# Fitting a nanobody to general stress protein GSP18

A lone cysteine sat in a loop of our target, general stress protein GSP18 from Bacilli, near phenylalanines, leucines, prolines and aspartates. What kind of nanobody surface would suit that mixture?

Target: MTIDKGIDDVQASDFDALFIPGGFSPDQLRADDRFVNFVDYFIENDKPLLAICHGPQLLIQTNKLKGRTVTGFTSIRPDLKNAGATVKDEEVVVDRNIVTSRTPDDLPAFDRESLKLLQS

Starting nanobody, 116 residues: EVQLVESGGGQVETGGSLRLSCQASGSKFSINLMAWFRQRPGKEREFVATISTGNGETTYGSSVKGRFTISRDNAKSTVYLQMNSLKPEDTAVYYCYAGTFVGFSWGQGTQVTVSS

Predicted complex (target, then binder):
């Protein structure tokens, strides 16, 4: 996985936002503290965190979804709920710094809300 | 931050073909998701096709499946959209989309016009 090759070469503080698509095998990444700590930096500092499809699965490992409202791919929604999140079946869900969506079909809505959050 | 440049748009007759290209640059991380969207006149942007990294898995919007093919040339950091059997309803601005672990970008768009 190409993202594994980059993680040791960067610091989370170097980036304004994080994007987690499903193509990174989030279930495998959430077992790797390097990636969990990278994601946790964005949650802890209220920095934009944008996750789609299976991507929201990585957030579970941070233990910081209690009280958050999110969505994700159908198969991980029960996991998000069990992690303490309110889960909605909507094309995009925004909870302060966290923007989540379900499938590639949702990318236009995902991008629209993500750009509002980034204020670029 | 990923920079995207689309090309290959133009005018074509019904039943014709066009090949769109989108070249990506400027990313420190590998691009993990490349996609094409389009915006038809008076409508919202809609999904056309996507290709994932790794195994090259592709997914298509229902209105283009069987007619459009997405492909990637990793050496050139370029994704293509081969559009065959074009119809007037395919007239739209076509946008490239790319995502990495640390961001996403849309291209500026390229116009495709399919005449009767």
């Amino acid at each position: 996985m190409t993202i594994d090759k980059g993680i040791d070469d960067v610091q989370a503080s170097d980036f304004d936002a994080l994007f987690i698509p499903g193509g990174f095998s989030p279930d495998q990444l959430r077992a790797d503290d390097r990636f969990v700590n990278f994601v946790d930096y964005f949650i802890e500092n209220d920095k934009p965190l944008l996750a789609i499809c299976h991507g929201p699965q990585l957030l579970i490992q941070t233990n910081k979804l209690k009280g958050r409202t999110v969505t994700g791919f159908t198969s991980i929604r029960p996991d998000l709920k069990n992690a303490g999140a309110t889960v909605k079946d909507e094309e995009v869900v925004v909870d302060r710094n966290i923007v989540t969506s379900r499938t590639p079909d949702d990318l236009p809505a995902f991008d629209r809300e993500s750009l509002k959050l980034l204020q670029s | 931050e990923v920079q995207l440049v689309e090309s290959g748009g133009g005018q074509v007759e019904t039943g014709g073909s066009l090949r769109l290209s989108c070249q990506a640059s400027g990313s420190k991380f590998s691009i993990n998701l490349m996609a094409w969207f389009r915006q038809r006149p008076g409508k919202e942007r809609e999904f056309v096709a996507t290709i994932s990294t790794g195994n090259g898995e592709t997914t298509y919007g229902s209105s283009v499946k069987g007619r459009f093919t997405i492909s990637r040339d990793n050496a050139k950091s370029t994704v293509y959209l081969q559009m065959n059997s074009l119809k007037p309803e395919d007239t739209a601005v076509y946008y490239c989309y790319a995502g990495t672990f640390v961001g996403f970008s849309w291209g500026q768009g390229t116009q495709v016009t399919v005449s009767s």

All structures and binding effects here were computed, not measured. A script chose mutations in the nanobody, and each candidate was compared with the parent sequence, the best design so far. Numbering runs sequentially along each chain, without an antibody scheme. We began with no reliable binding pose.

## 1. p.Gly99Val and p.Thr100Leu

Our first candidate paired p.Gly99Val with p.Thr100Leu in CDR3, and was predicted to be damaging. Neither it nor the parent sequence docked convincingly, so contacts could not tell us why. We kept the starting nanobody.

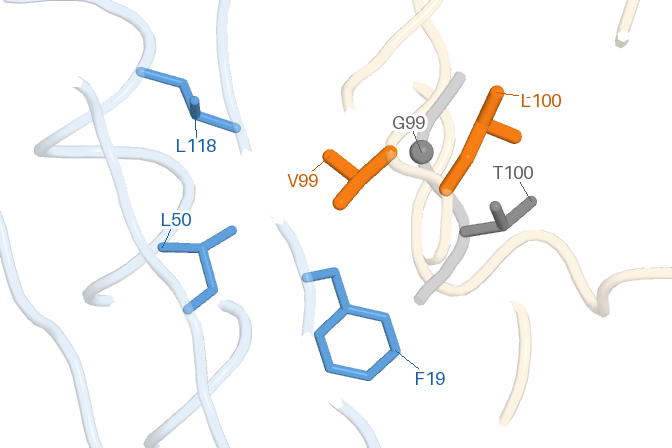
p.Gly99Val and p.Thr100Leu near target Phe19, Leu50 and Leu118, with the old binder laid onto the new pose (old side chains gray, new orange, target blue). The close-ups each come from a single predicted structure, whose polar contacts are dashed; the text follows the consensus of the predictions, so the two can differ.

## 2. p.Ser52Tyr

In CDR2, p.Ser52Tyr was predicted to be advantageous. A credible pose emerged, with tyrosine lying against target Pro21 and Gly22 and hydrogen-bonding to the Gly22 backbone. Glycine leaves the main chain exposed, plausibly offering a shelf for a flat ring. This became the parent sequence.

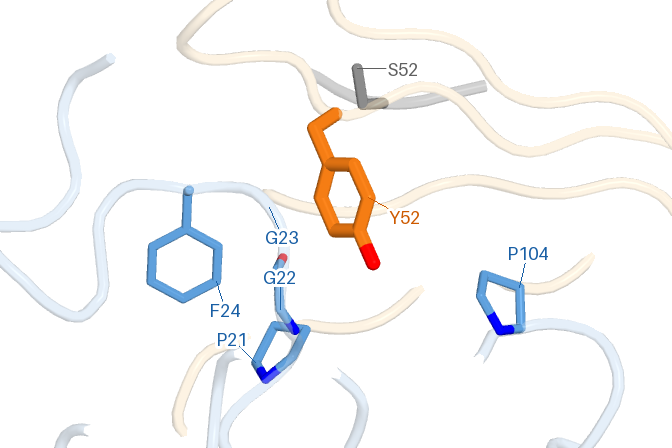
p.Ser52Tyr beside target Pro21, Gly22, Gly23, Phe24 and Pro104.

## 3. p.Ser30Asp

Next came p.Ser30Asp in CDR1, predicted to be tolerated. Serine had no consistent partner, whereas aspartate touched and hydrogen-bonded to target Thr2, and binder Phe29 reached target Gly6. Extra contacts brought no clear benefit, so serine stayed.

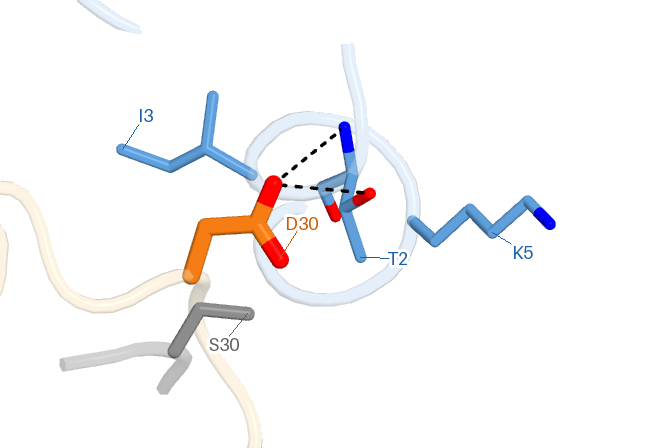
p.Ser30Asp with target Thr2, Ile3 and Lys5.

## 4. p.Gly99Met

The CDR3 mutation p.Gly99Met was predicted to be strongly advantageous. Glycine had only grazed target Phe19, but methionine nestled against Phe19, Pro21 and Phe110. The pose shifted, and binder Phe29, Phe101 and Phe104 left target Val10, Phe38 and Leu50, respectively. Filling a hydrophobic space apparently outweighed those losses. We carried methionine forward.

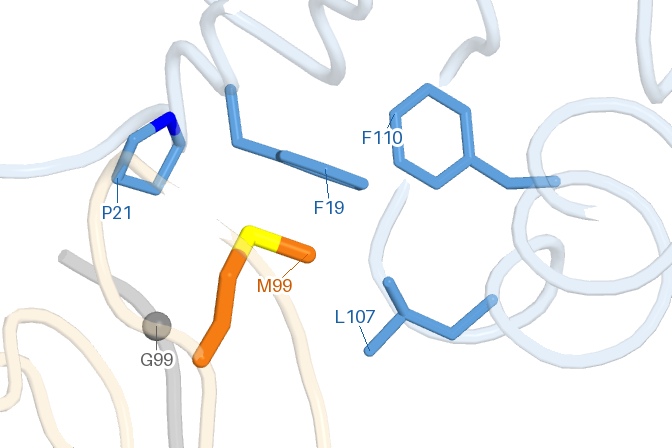
p.Gly99Met among target Phe19, Pro21, Leu107 and Phe110.

## 5. p.Gly54Ile

Back in CDR2, p.Gly54Ile was predicted to be tolerated. Where glycine had made no lasting contact, isoleucine just brushed target Thr2 and Ser25, probably burying little surface. Binder Glu57 also gained a hydrogen bond to the target's Phe24 backbone, but the parent sequence stood.

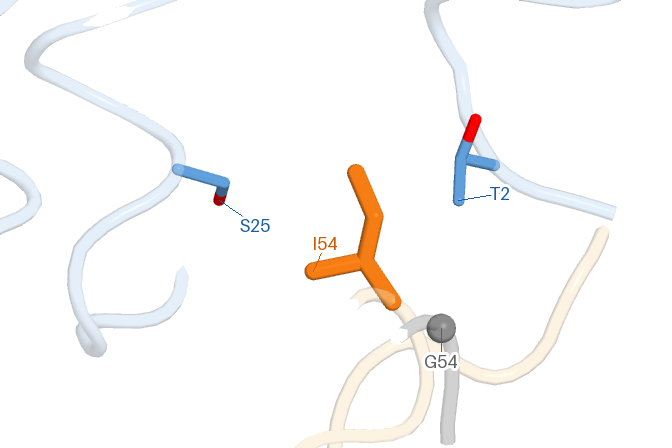
p.Gly54Ile near target Thr2 and Ser25.

## 6. p.Glu57Gly and p.Met99Ile

Combining p.Glu57Gly in CDR2 with p.Met99Ile in CDR3 was predicted to be severely damaging. Glycine gave up glutamate's light touch on target Gly23 and Phe24. Isoleucine kept target Phe19 and Pro21 but missed Phe110. Its shorter, branched chain may have lacked reach, although we could not separate the two mutations. Both were dropped.

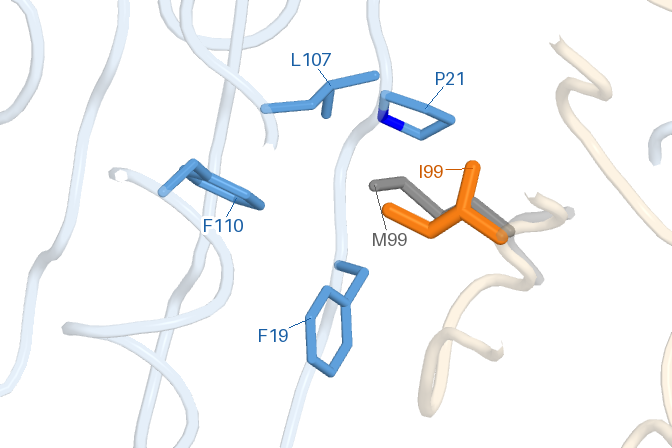
p.Met99Ile with target Phe19, Pro21, Leu107 and Phe110.

## 7. p.Phe29Tyr and p.Leu33Met

Two CDR1 mutations, p.Phe29Tyr and p.Leu33Met, were together predicted to be advantageous. Tyrosine preserved the packing against target Phe15, while position 33 traded target Pro21 for Leu107, a natural partner for flexible, nonpolar methionine. Binder Glu57 gained a hydrogen bond to the target's Phe24 backbone. Neither mutation could claim the credit alone, and both entered the parent sequence.

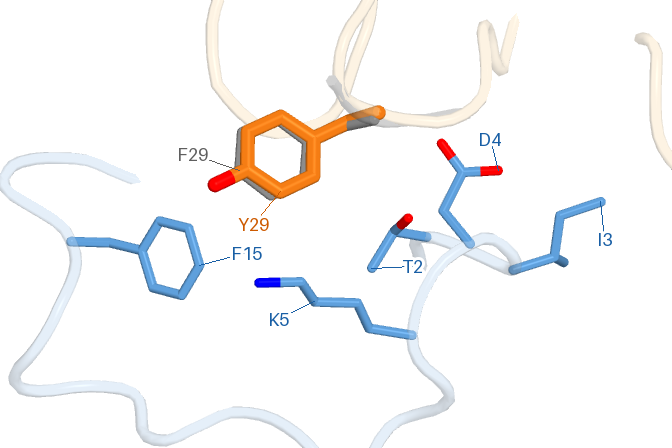
p.Phe29Tyr near target Thr2, Ile3, Asp4, Lys5 and Phe15.

## 8. p.Asn55Ser and p.Tyr97Leu

The candidate carrying p.Asn55Ser in CDR2 and p.Tyr97Leu in CDR3 was predicted to be severely damaging. No dependable pose remained. Asparagine had merely skimmed target Phe24, whereas tyrosine had packed against target Leu107 and Asp111 and hydrogen-bonded to the latter. Leucine cannot supply that bond, making it the likelier, though unproven, cause. We kept neither.

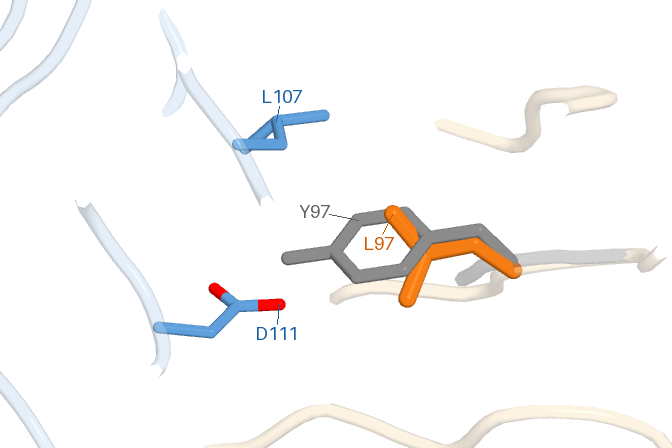
p.Tyr97Leu near target Leu107 and Asp111, with the variant laid onto the earlier design's pose.

## 9. p.Tyr52Asp

What about p.Tyr52Asp in CDR2? It was predicted to be damaging. Tyrosine had covered target Gly22 and Gly23, but aspartate scarcely reached Gly23, and binder Glu57 lost its hydrogen bond. A short, charged group seemed a poor replacement for a broad ring, so tyrosine remained.

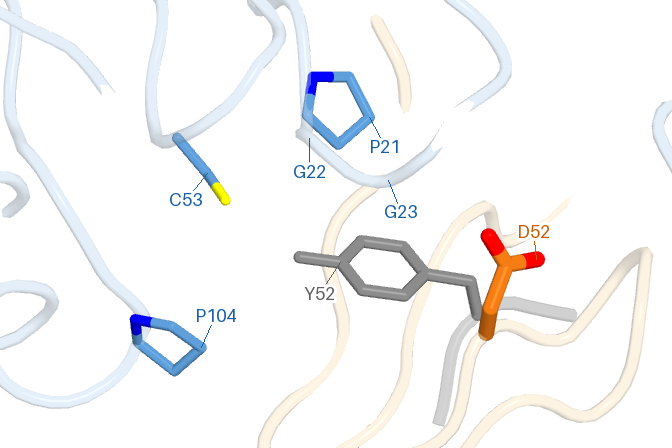
p.Tyr52Asp with target Pro21, Gly22, Gly23, Cys53 and Pro104.

## 10. p.Asn32Ser and p.Val102Thr

Together, p.Asn32Ser in CDR1 and p.Val102Thr in CDR3 were predicted to be tolerated. They retained their respective target partners, Pro21 and Phe15, perhaps because threonine resembles valine in shape and serine stays small and polar. Binder Met33 lost target Leu107 without evident cost. The parent sequence was unchanged.

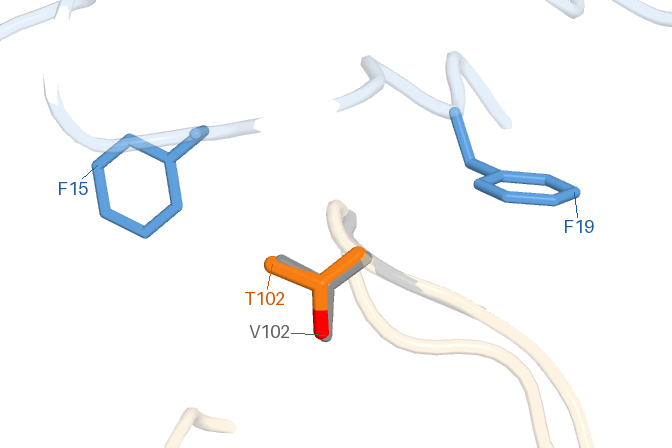
p.Val102Thr beside target Phe15 and Phe19.

## 11. p.Tyr97Asp and p.Phe104Tyr

Within CDR3, p.Tyr97Asp plus p.Phe104Tyr was predicted to be severely damaging. The pose became unreliable. Aspartate replaced a hydrogen-bond donor to target Asp111 with a like charge, while tyrosine added a hydroxyl to a ring that had rested against target Phe19, Asp111 and Leu115. Either could have hurt, and both were discarded.

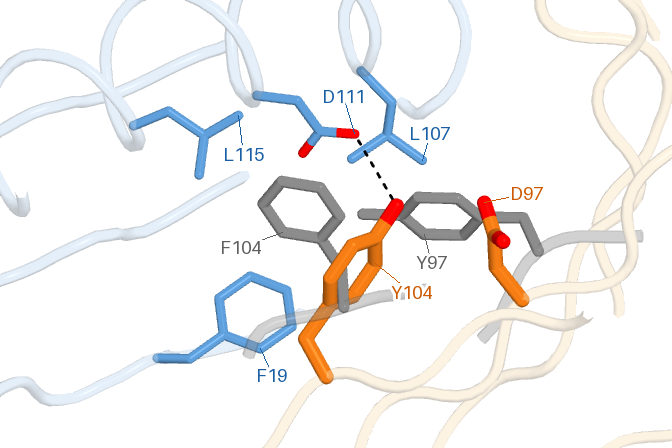
p.Phe104Tyr and p.Tyr97Asp with target Phe19, Leu107, Asp111 and Leu115.

## 12. p.Ser30Phe

The bulky CDR1 mutation p.Ser30Phe was predicted to be tolerated. In this parent sequence, serine hydrogen-bonded to target Asp4, and phenylalanine exchanged that bond for packing on target Thr2. The trade looked even, so we retained serine.

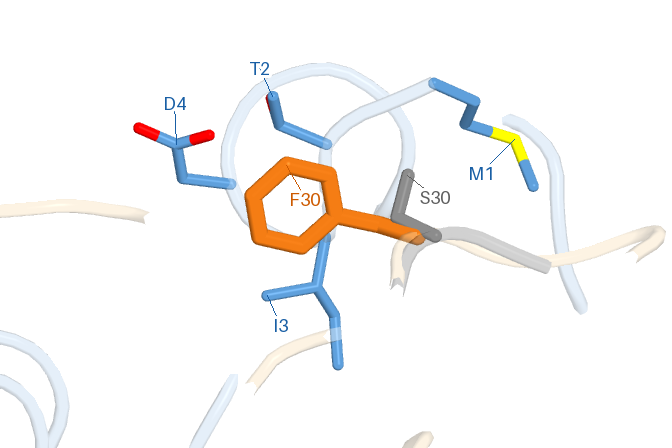
p.Ser30Phe near target Met1, Thr2, Ile3 and Asp4.

## 13. p.Phe104Ser

On its own, p.Phe104Ser in CDR3 was predicted to be severely damaging. Serine formed a hydrogen bond to target Asp111 but surrendered the ring's packing against Phe19, Asp111 and Leu115. A polar bond apparently could not repay so much lost hydrophobic contact. Phenylalanine stayed.

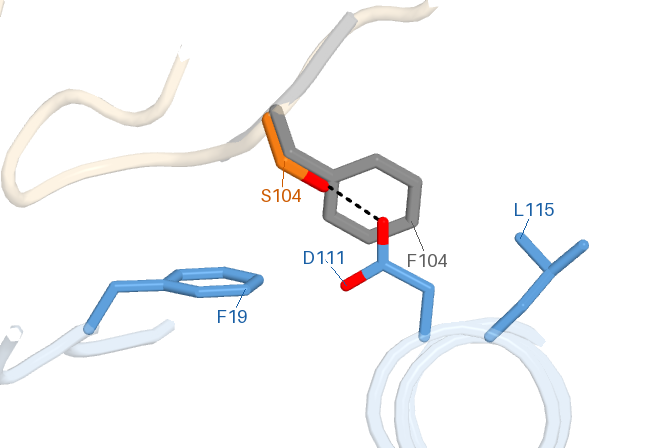
p.Phe104Ser with target Phe19, Asp111 and Leu115.

## 14. p.Thr58Ile

For p.Thr58Ile in CDR2, the prediction was that it would be tolerated. Neither residue engaged the target consistently, which probably explained the indifference. Binder Ser30 and Tyr52 picked up target Thr2 and Pro21, respectively, but the candidate was not adopted.

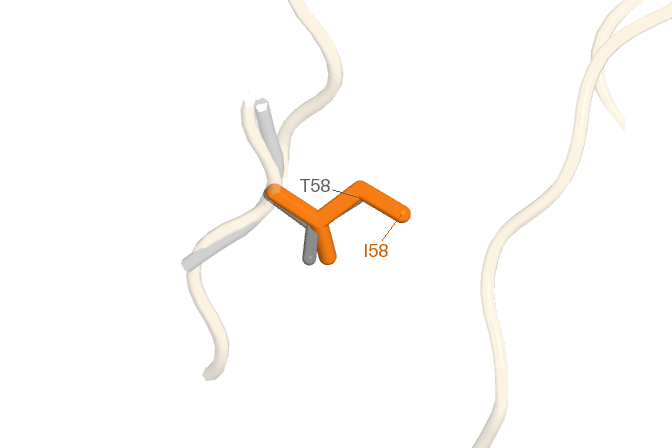
p.Thr58Ile, with no target residue close enough to be drawn.

## 15. p.Ser30Arg

A positive charge in CDR1, p.Ser30Arg, was predicted to be tolerated. Arginine replaced serine's hydrogen bond to target Asp4 with a salt bridge and leaned on target Thr2. Acidic, aromatic and basic residues had now all fared like serine, suggesting a permissive edge of the interface. We left it alone.

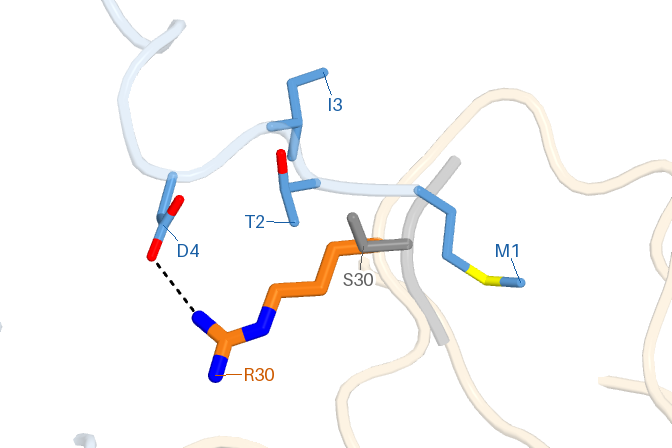
p.Ser30Arg near target Met1, Thr2, Ile3 and Asp4.

## 16. p.Thr50Met

The CDR2 mutation p.Thr50Met was predicted to be tolerated. Methionine turned threonine's glancing contact with target Pro104 into real packing, while binder Met33 lost target Leu107. The changes may have cancelled, and the parent sequence held.

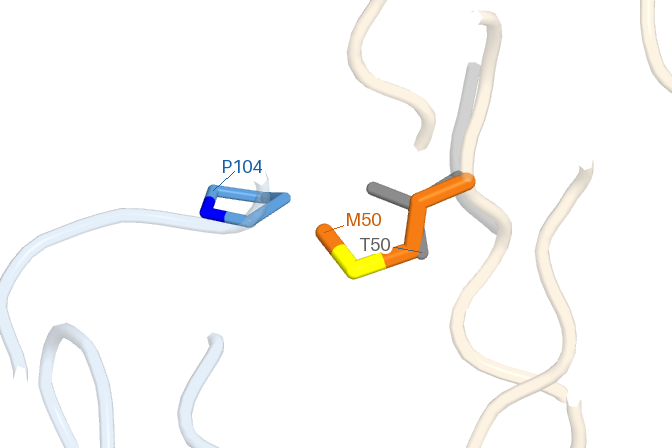
p.Thr50Met beside target Pro104.

## 17. p.Tyr29Gly and p.Tyr52Leu

Pairing p.Tyr29Gly in CDR1 with p.Tyr52Leu in CDR2 was predicted to be severely damaging. Glycine abandoned target Phe15, and leucine kept target Gly23 but not Gly22. As the pose moved, binder Glu57 lost both its packing and hydrogen bond at target Phe24, and binder Phe101 left Phe15. The rings may have braced their neighbours, though their separate contributions remained unknown. Neither mutation was kept.

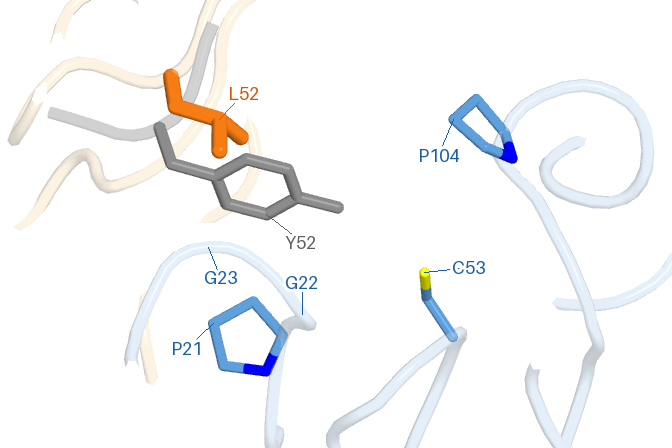
p.Tyr52Leu with target Pro21, Gly22, Gly23, Cys53 and Pro104.

## What this target wants

The best design was candidate 7, carrying p.Phe29Tyr, p.Leu33Met, p.Ser52Tyr and p.Gly99Met. It was predicted to be strongly advantageous over the start, with a confidently modelled interface.

Final nanobody: EVQLVESGGGQVETGGSLRLSCQASGSKYSINMMAWFRQRPGKEREFVATIYTGNGETTYGSSVKGRFTISRDNAKSTVYLQMNSLKPEDTAVYYCYAMTFVGFSWGQGTQVTVSS

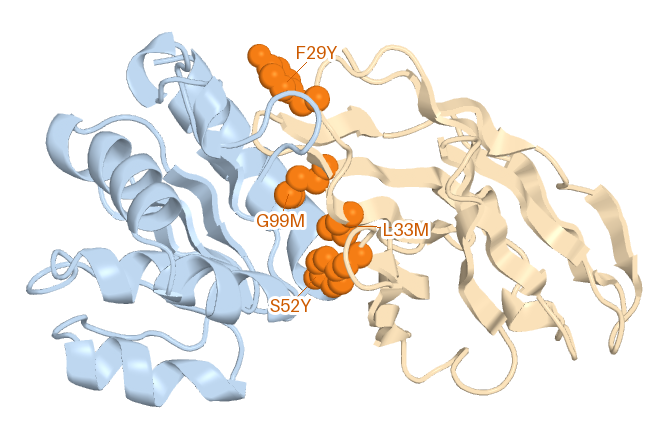
The whole final complex, with the target pale blue, the binder pale orange and side chains that differ from the start as orange spheres.

The predictions favored hydrophobic coverage around target Phe19. That meant a long, flexible methionine at binder position 99, reaching target Pro21 and Phe110, and phenylalanine at binder position 104, extending to target Leu115. They also favored tyrosine at binder position 52, over the target's glycine pair. Binder Tyr97 offered both packing and a hydrogen bond to target Asp111, though it was never changed alone.

Around these, binder Tyr29, Phe101 and Val102 covered target Phe15, while Phe101 and Glu57 hydrogen-bonded to the target backbone at Phe19 and Phe24, respectively. The binder's framework contributed untested contacts: Phe37 on target Leu107 and Pro108, Phe47 on target Pro104 and Asp105, and Trp106 bonded to target Asp111.

Binder positions 30, 50, 54 and 58 accepted the substitutions tried without predicted gain. Above all, the predictions favored keeping the large side chains at positions 52, 97, 99 and 104, and avoiding small polar or acidic replacements for the aromatic rings, even when these offered a new hydrogen bond.